# A minibinder against ribosomal RNA large subunit methyltransferase J

The starting design is a 71-residue minibinder that lays its first helix across the target, ribosomal RNA large subunit methyltransferase J, with further contacts from its loops and second helix. All structures and outcomes here come from computational prediction rather than measurement.

Target sequence: MLSYRHSYHAGNHADVLKHIVLTLCIESLKEKEKPFLYLDTHSGAGRYLLRSEHAEKTGEYLSGINLLWQQSNIPELINTYISVLKRYNPFDELKYYPGSPLIAKQLLREQDKLNLTELHPTDYPLLKQEFSKDKRTKVLREDGFAQLKSKLPPQSRRGIVLIDPSYEMKDDYQKIPIVLLEAYKRFATGVYLIWYPVVSRTQTQKMINNIVSLGIKRISQFELAIKPDNNQKGLTASGMIVINPPWKLHEQMHTILPWLKTTLDVEKTGNFIIRELVSE

Starting binder: MKRRPLNPEEEEIAEKNAALDLRHAFQEYFGGLLDEEQFLRLLEKIKRDYDNPALFERVYGRVAPVMIALQ

This is the structural model for those sequences.
Amino acid sequence: MLSYRHSYHAGNHADVLKHIVLTLCIESLKEKEKPFLYLDTHSGAGRYLLRSEHAEKTGEYLSGINLLWQQSNIPELINTYISVLKRYNPFDELKYYPGSPLIAKQLLREQDKLNLTELHPTDYPLLKQEFSKDKRTKVLREDGFAQLKSKLPPQSRRGIVLIDPSYEMKDDYQKIPIVLLEAYKRFATGVYLIWYPVVSRTQTQKMINNIVSLGIKRISQFELAIKPDNNQKGLTASGMIVINPPWKLHEQMHTILPWLKTTLDVEKTGNFIIRELVSE
Amino acid sequence: MKRRPLNPEEEEIAEKNAALDLRHAFQEYFGGLLDEEQFLRLLEKIKRDYDNPALFERVYGRVAPVMIALQ
Repeated sequence: MLSYRHSYHAGNHADVLKHIVLTLCIESLKEKEKPFLYLDTHSGAGRYLLRSEHAEKTGEYLSGINLLWQQSNIPELINTYISVLKRYNPFDELKYYPGSPLIAKQLLREQDKLNLTELHPTDYPLLKQEFSKDKRTKVLREDGFAQLKSKLPPQSRRGIVLIDPSYEMKDDYQKIPIVLLEAYKRFATGVYLIWYPVVSRTQTQKMINNIVSLGIKRISQFELAIKPDNNQKGLTASGMIVINPPWKLHEQMHTILPWLKTTLDVEKTGNFIIRELVSE
Repeated sequence: MKRRPLNPEEEEIAEKNAALDLRHAFQEYFGGLLDEEQFLRLLEKIKRDYDNPALFERVYGRVAPVMIALQ
């Protein structure tokens, strides 16, 4: 069953950035045999339908993943992401978009684990159904921020934590620095991925400043804008804050983020950011 | 749309994709976005897109009773 909000936004330019960063981090952790945990605080429904036959609304995927889907010269570092999407679209037409849990499902190894939380009464049963035969995965109908306290550190002491709330409630901006510090105290070596939209630049920057002020080291920012900040409708920019970025991630993003900007910023009015917010 | 043979994992994904298509079609029909003629045309399109009548019948048989009961 499809959430209206997720279907309209699925595969937009923000999802493209989020999921490429996610795949790069997953592939980096896979370089070692030791298992790791993927923990997703706001998992969603798992699978999204991109098209509507009645055409009353145009999905945001047309200005996102669709622009990559048509490229013949995809950078090698993006091939893992595209390969996962091709598995979900075996008839070549771009019709379905895998959310973060299904991307992780396809990339994680037999020894790796997934902890997925989703509180939404429509999305949770759909997500659980997607993983009903996957022995690596626990799907819980719980507050994803509470999972950070109860499920960290993983026994393997290796993991990726995705924090990707809807930001529909203003308190998400305020909660994220708080729950992040609590998670970090329990699991300081984890790779933390915090997705953020740019709806209000002031509000987003305030949250980023609060994260930087926590005393946590090794924090990076990767942002993509396809339009200038303004009052126009639609999402103009989004980004990923990454704590404990895998050692190649900055080099990889320097290679591919300019390409992503060129491909997705059709009007040539956007920008990108690659920034080390806190060193170590 | 041209079709190539699918391995077992790809077939499982295709079945879950078809289930998503069918649930969405039923939701639009019961939600009033489609009339009966539009709904039936959408079902035929889904059937043709997969070019696999056995898959379509199996998935439809699983999804349709659930969606009708939820109405």

Along helix 1, binder I13, K16, N17 and L20 gather around target R47, while D21 meets target K95 and Y96. On either side, the binder's opening loop rests on target F91 and helix 2 reaches target E53. Each variant is built on, and compared with, the best design so far, called the reference.

## I13A

Binder I13 packs against target R87 and Y88, and its backbone hydrogen-bonds to target R47. Introduce I13A and the prediction is a large decline in binding. No reliable pose emerges. Alanine keeps the backbone but little of the side chain, so the loss of nonpolar bulk is the likely cause.

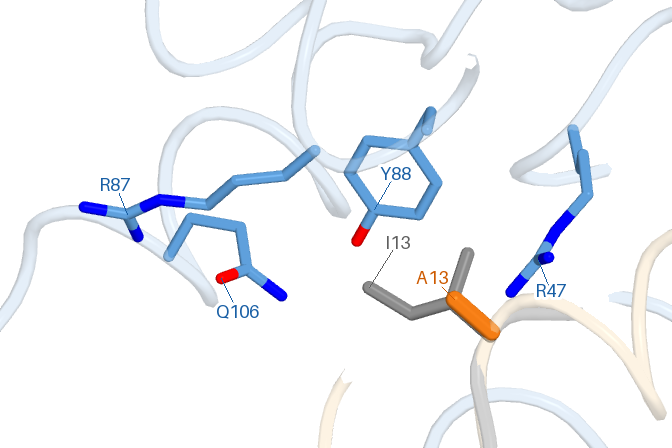
I13A laid onto the starting pose near target R47, R87 and Y88, with the old side chain gray, the new one orange and target residues blue. Throughout, dashed lines are the polar contacts of just the one model drawn; only those that persist from model to model count as bonds in the text.

## L6M

Binder L6, in the opening loop, leans on target F91. Predicted binding by the L6M variant resembles that of the reference. Methionine makes no lasting contact, while elsewhere binder E12 pairs with target K105 and binder D49 loses its salt bridge to target K95. The leucine contact seems dispensable, or offset by these shifts.

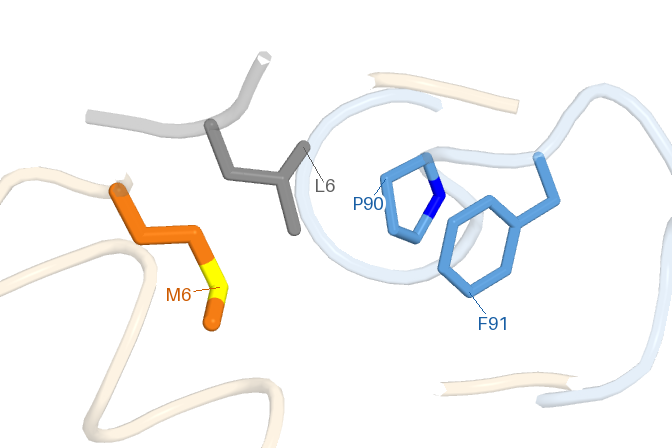
L6M beside target P90 and F91.

## L6M/I13M

This variant replaces both binder L6, on target F91, and I13, on target R87 and Y88. With L6M/I13M, the binder is expected to bind much as before. M6 again makes no stable contact. M13 loses the backbone hydrogen bond but keeps the packing, which, set against I13A, suggests that filling this space matters more than the exact shape.

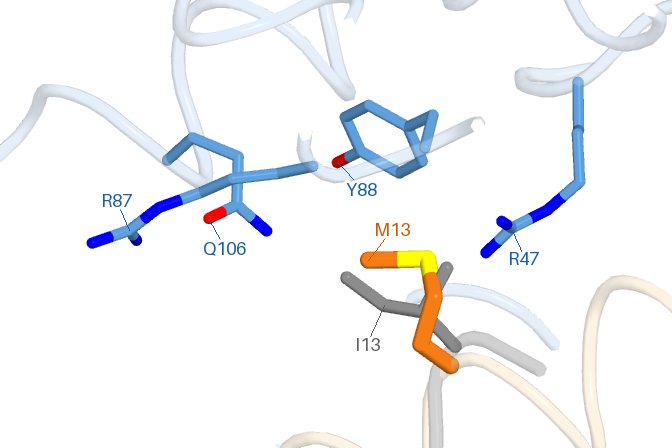
I13M beside target R47, R87 and Y88.

## K16M

Binder K16 lies against target R47 and hydrogen-bonds to the backbone of target E130, but sits near the like charge of target K105. Introduce K16M and modelled binding improves. Methionine packs against target R47, Q129 and E130, probably keeping lysine's useful reach without its repulsion. K16M joins the reference.

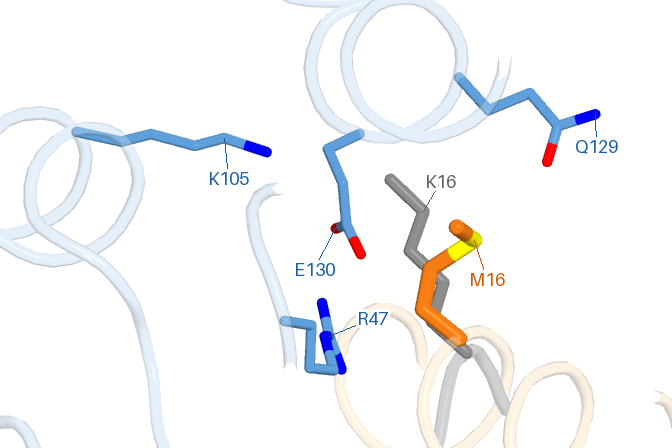
K16M among target R47, K105, Q129 and E130.

## Q27E

Binder Q27, on helix 1, only grazes target Y4. Predicted binding by the Q27E variant trails that of the reference. Glutamate touches target M1 and hydrogen-bonds to target S3, so the contacts do not explain the decline.

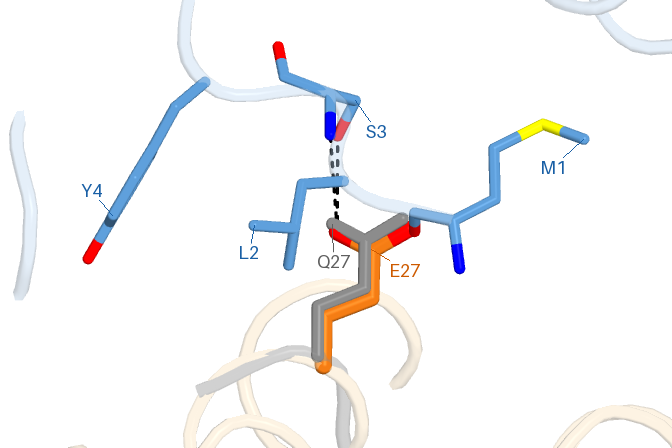
Q27E beside target M1, L2, S3 and Y4.

## A18L/E36R

Neither binder A18, on helix 1, nor E36, on helix 2, consistently touches the target. With A18L/E36R, the binder is predicted to bind more tightly. The new residues make no stable contact either. An effect on the binder's own packing or charge is possible, but neither mutation can be credited alone. Both are carried forward.

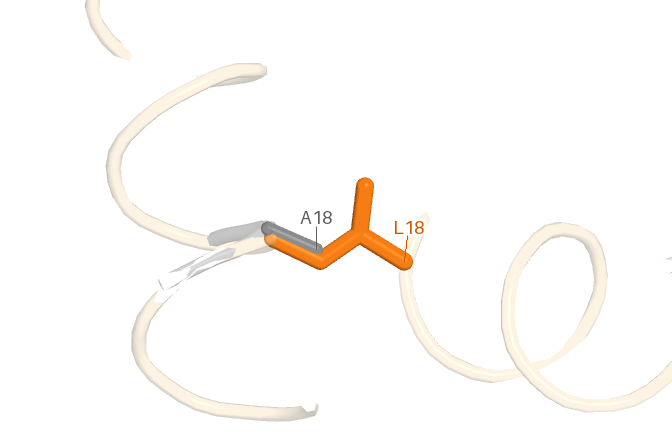
A18L, with no target residue close enough to be drawn.

## E9K

Binder E9, early in helix 1, brushes target Q106. Introduce E9K and computed binding declines. Lysine finds no regular partner. The charge reversal may be unwelcome near a patch that includes target R87 and K105, though no direct repulsion shows up.

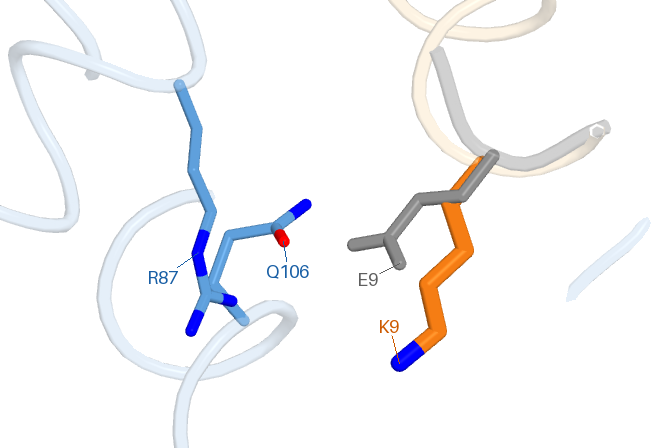
E9K near target R87 and Q106.

## R3K

Binder R3 rests on target F91 from the opening loop. Modelled binding by the R3K variant is on a par with the reference. Lysine lets go of that ring, while binder Y50 now packs against it, perhaps making up the difference.

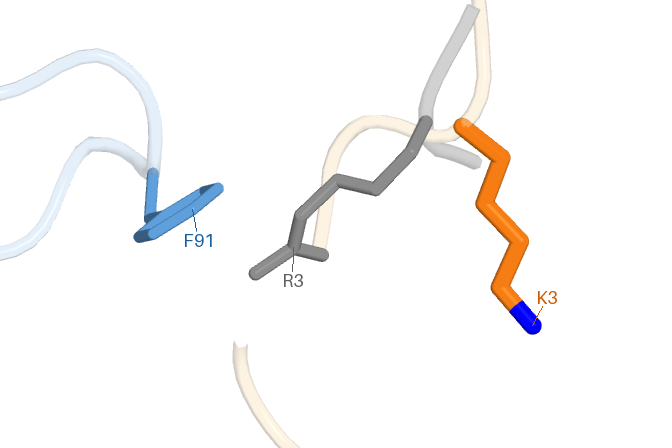
R3K near target F91.

## L34F/L42R

Binder L34, in a loop, packs against target H54, and L42, on helix 2, against target E53. With L34F/L42R, the binder is expected to bind less tightly. Both contacts disappear, as do the hydrogen bond from binder E28 to target S52 and the salt bridge from binder K45 to target E53. The larger side chains may fit poorly against this target loop, but their effects cannot be separated.

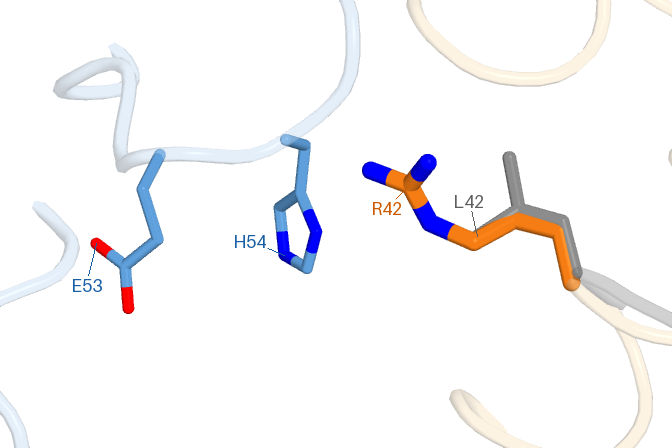
L42R near target E53 and H54.

## Y50F

Binder Y50, on helix 2, hydrogen-bonds to target Y96. Introduce Y50F and predicted binding improves. Phenylalanine lacks the hydroxyl and makes only glancing contact with Y96. Binder D21 also hydrogen-bonds to that residue, so the hydroxyl may have cost more to shield from water than it returned. Y50F enters the reference.

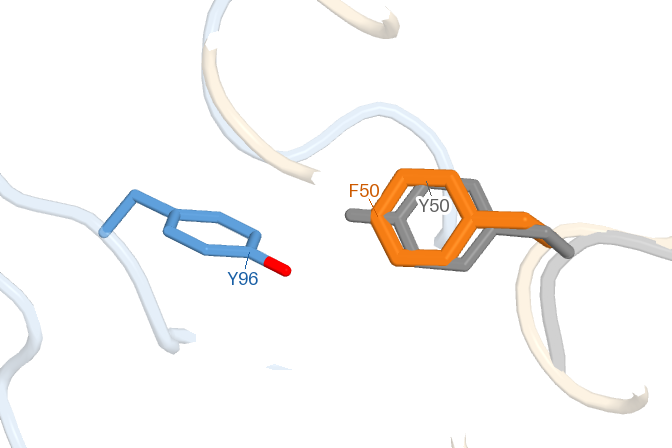
Y50F beside target Y96.

## A14V/A19Q/D35T

Binder A14 and A19, on helix 1, and D35, in a loop, have no stable target contacts. Computed binding by the A14V/A19Q/D35T variant surpasses that of the reference. V14 packs against target F91, as binder F50 now does, and Q19 hydrogen-bonds to target Q129. T35 stays clear of the target. Extending two short side chains plausibly widens the interface, though no mutation is tested alone. All three are kept.

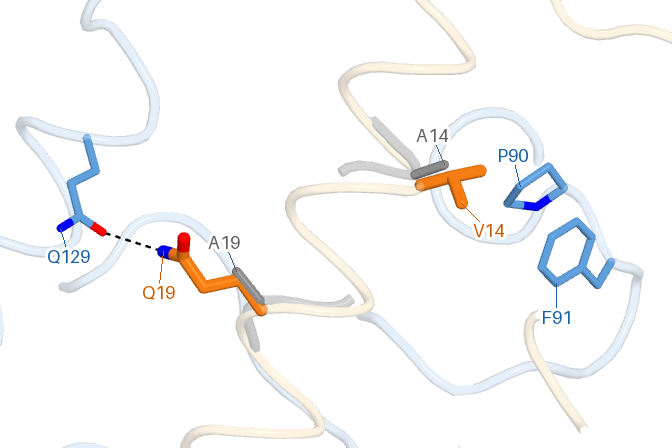
A14V and A19Q with target P90, F91 and Q129.

## D21E/L34I

Binder D21 forms a salt bridge with target K95 and both hydrogen-bonds to and packs against target Y96, while binder L34 touches target H54. With D21E/L34I, the binder is predicted to bind about as before. E21 keeps these interactions and reaches target L49, but I34 leaves H54 and binder F50 leaves target F91. Either acid seems to serve at 21, although gains and losses may be cancelling.

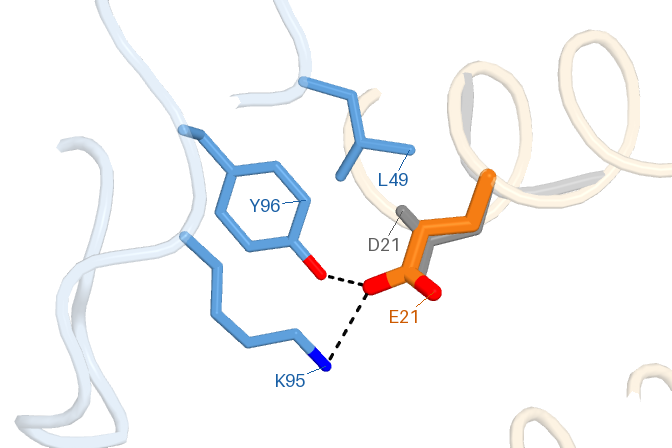
D21E among target L49, K95 and Y96.

## K45R

Binder K45, on helix 2, forms a salt bridge with target E53. Introduce K45R and modelled binding hardly shifts. Arginine keeps the bridge, suggesting that either long, positive side chain will do.

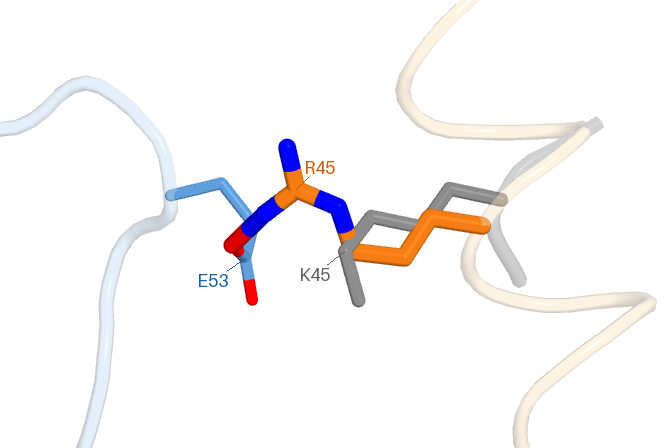
K45R beside target E53.

## Q19D

Binder Q19 hydrogen-bonds to target Q129. Predicted binding by the Q19D variant resembles that of the reference. Aspartate keeps the bond, although binder M16 loses touch with target E130 and binder H24 with target S52. The position appears to tolerate different polar groups.

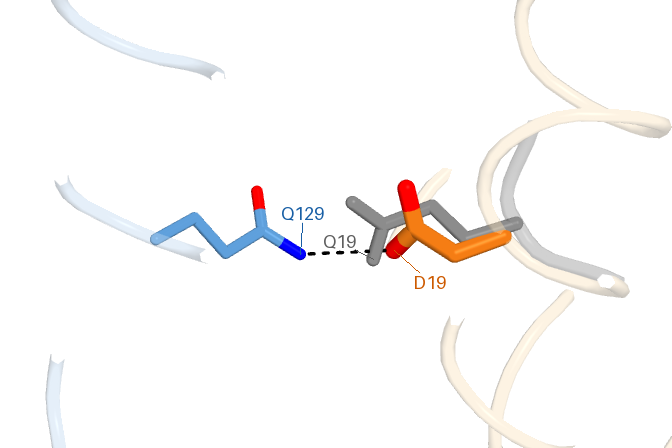
Q19D beside target Q129.

## Q27E on the updated reference

In the current reference, binder Q27 lightly touches target S3. With Q27E, the binder is expected to bind much as it did. Glutamate now just skims target L2, and binder D49 regains its salt bridge to target K95. The earlier predicted penalty may therefore depend on the surrounding sequence, but neither background shows a benefit.

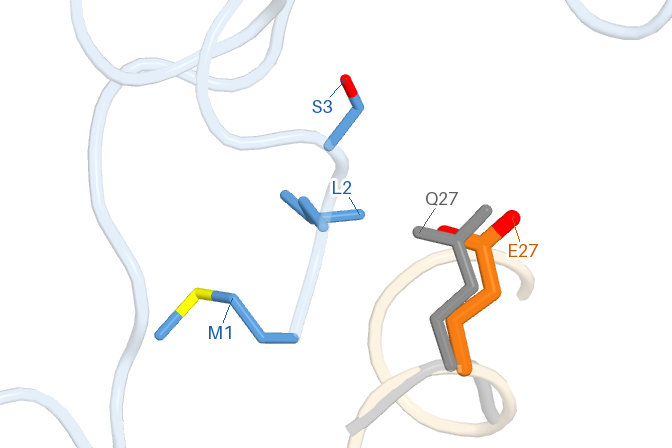
Q27E near target M1, L2 and S3.

## M16E/N17L/L42Y

Binder M16 packs against target R47, Q129 and E130. Binder N17 hydrogen-bonds to target R47 and the backbone of Y88 while resting on Y96, and binder L42 touches target E53. Introduce M16E/N17L/L42Y and predicted binding falls sharply, with no reliable pose. Leucine cannot make asparagine's side-chain hydrogen bonds, glutamate puts an acid near target E130, and tyrosine adds bulk. Any of these could contribute.

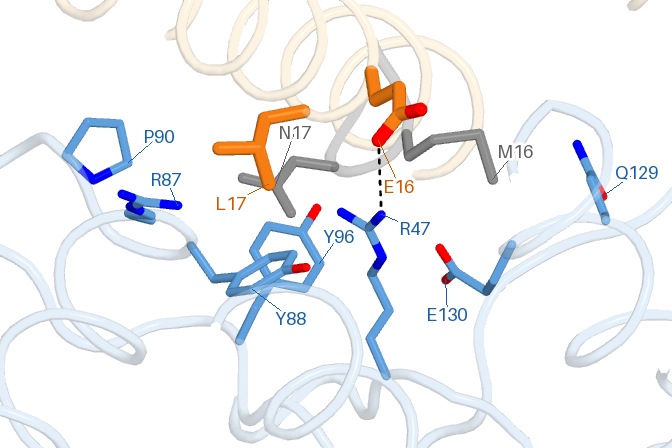
M16E and N17L with target R47, Y88, Y96, Q129 and E130.

## The resulting design

The best design carries A14V/K16M/A18L/A19Q/D35T/E36R/Y50F. Its modelled interface is confident, and it is predicted to bind far better than the starting design.

Final binder: MKRRPLNPEEEEIVEMNLQLDLRHAFQEYFGGLLTREQFLRLLEKIKRDFDNPALFERVYGRVAPVMIALQ

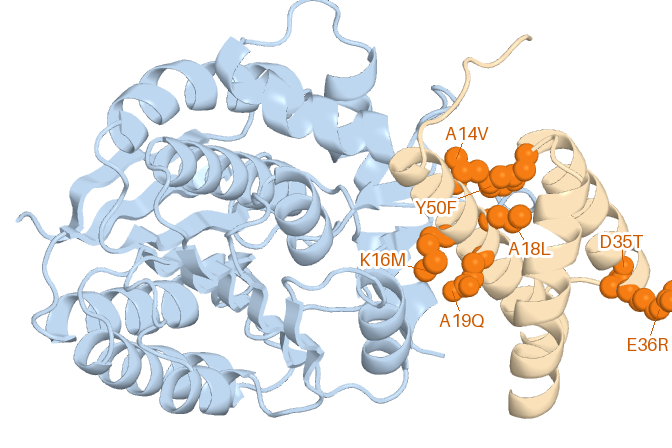
The whole final complex, with the target pale blue, the binder pale orange and side chains that differ from the start as orange spheres.

## What the predictions favor

Helix 1 carries the interface. The predictions favor a sizeable nonpolar residue at binder 13 against target R87 and Y88, and methionine over lysine at 16 near target K105. Binder N17 and L20 pack around target R47 and its neighbours, though neither is tested alone. An acid at 21 suits target K95 and Y96.

Around this core, the favored design places V14 and F50 against target F91, a polar group at 19 toward target Q129, and a positive charge at 45 facing target E53. It also keeps L18 and R36, whose joint benefit is unexplained.

The predictions argue against alanine at binder 13, lysine at 9, and the combinations L34F/L42R and M16E/N17L/L42Y. Glutamate at 27 is neutral at best.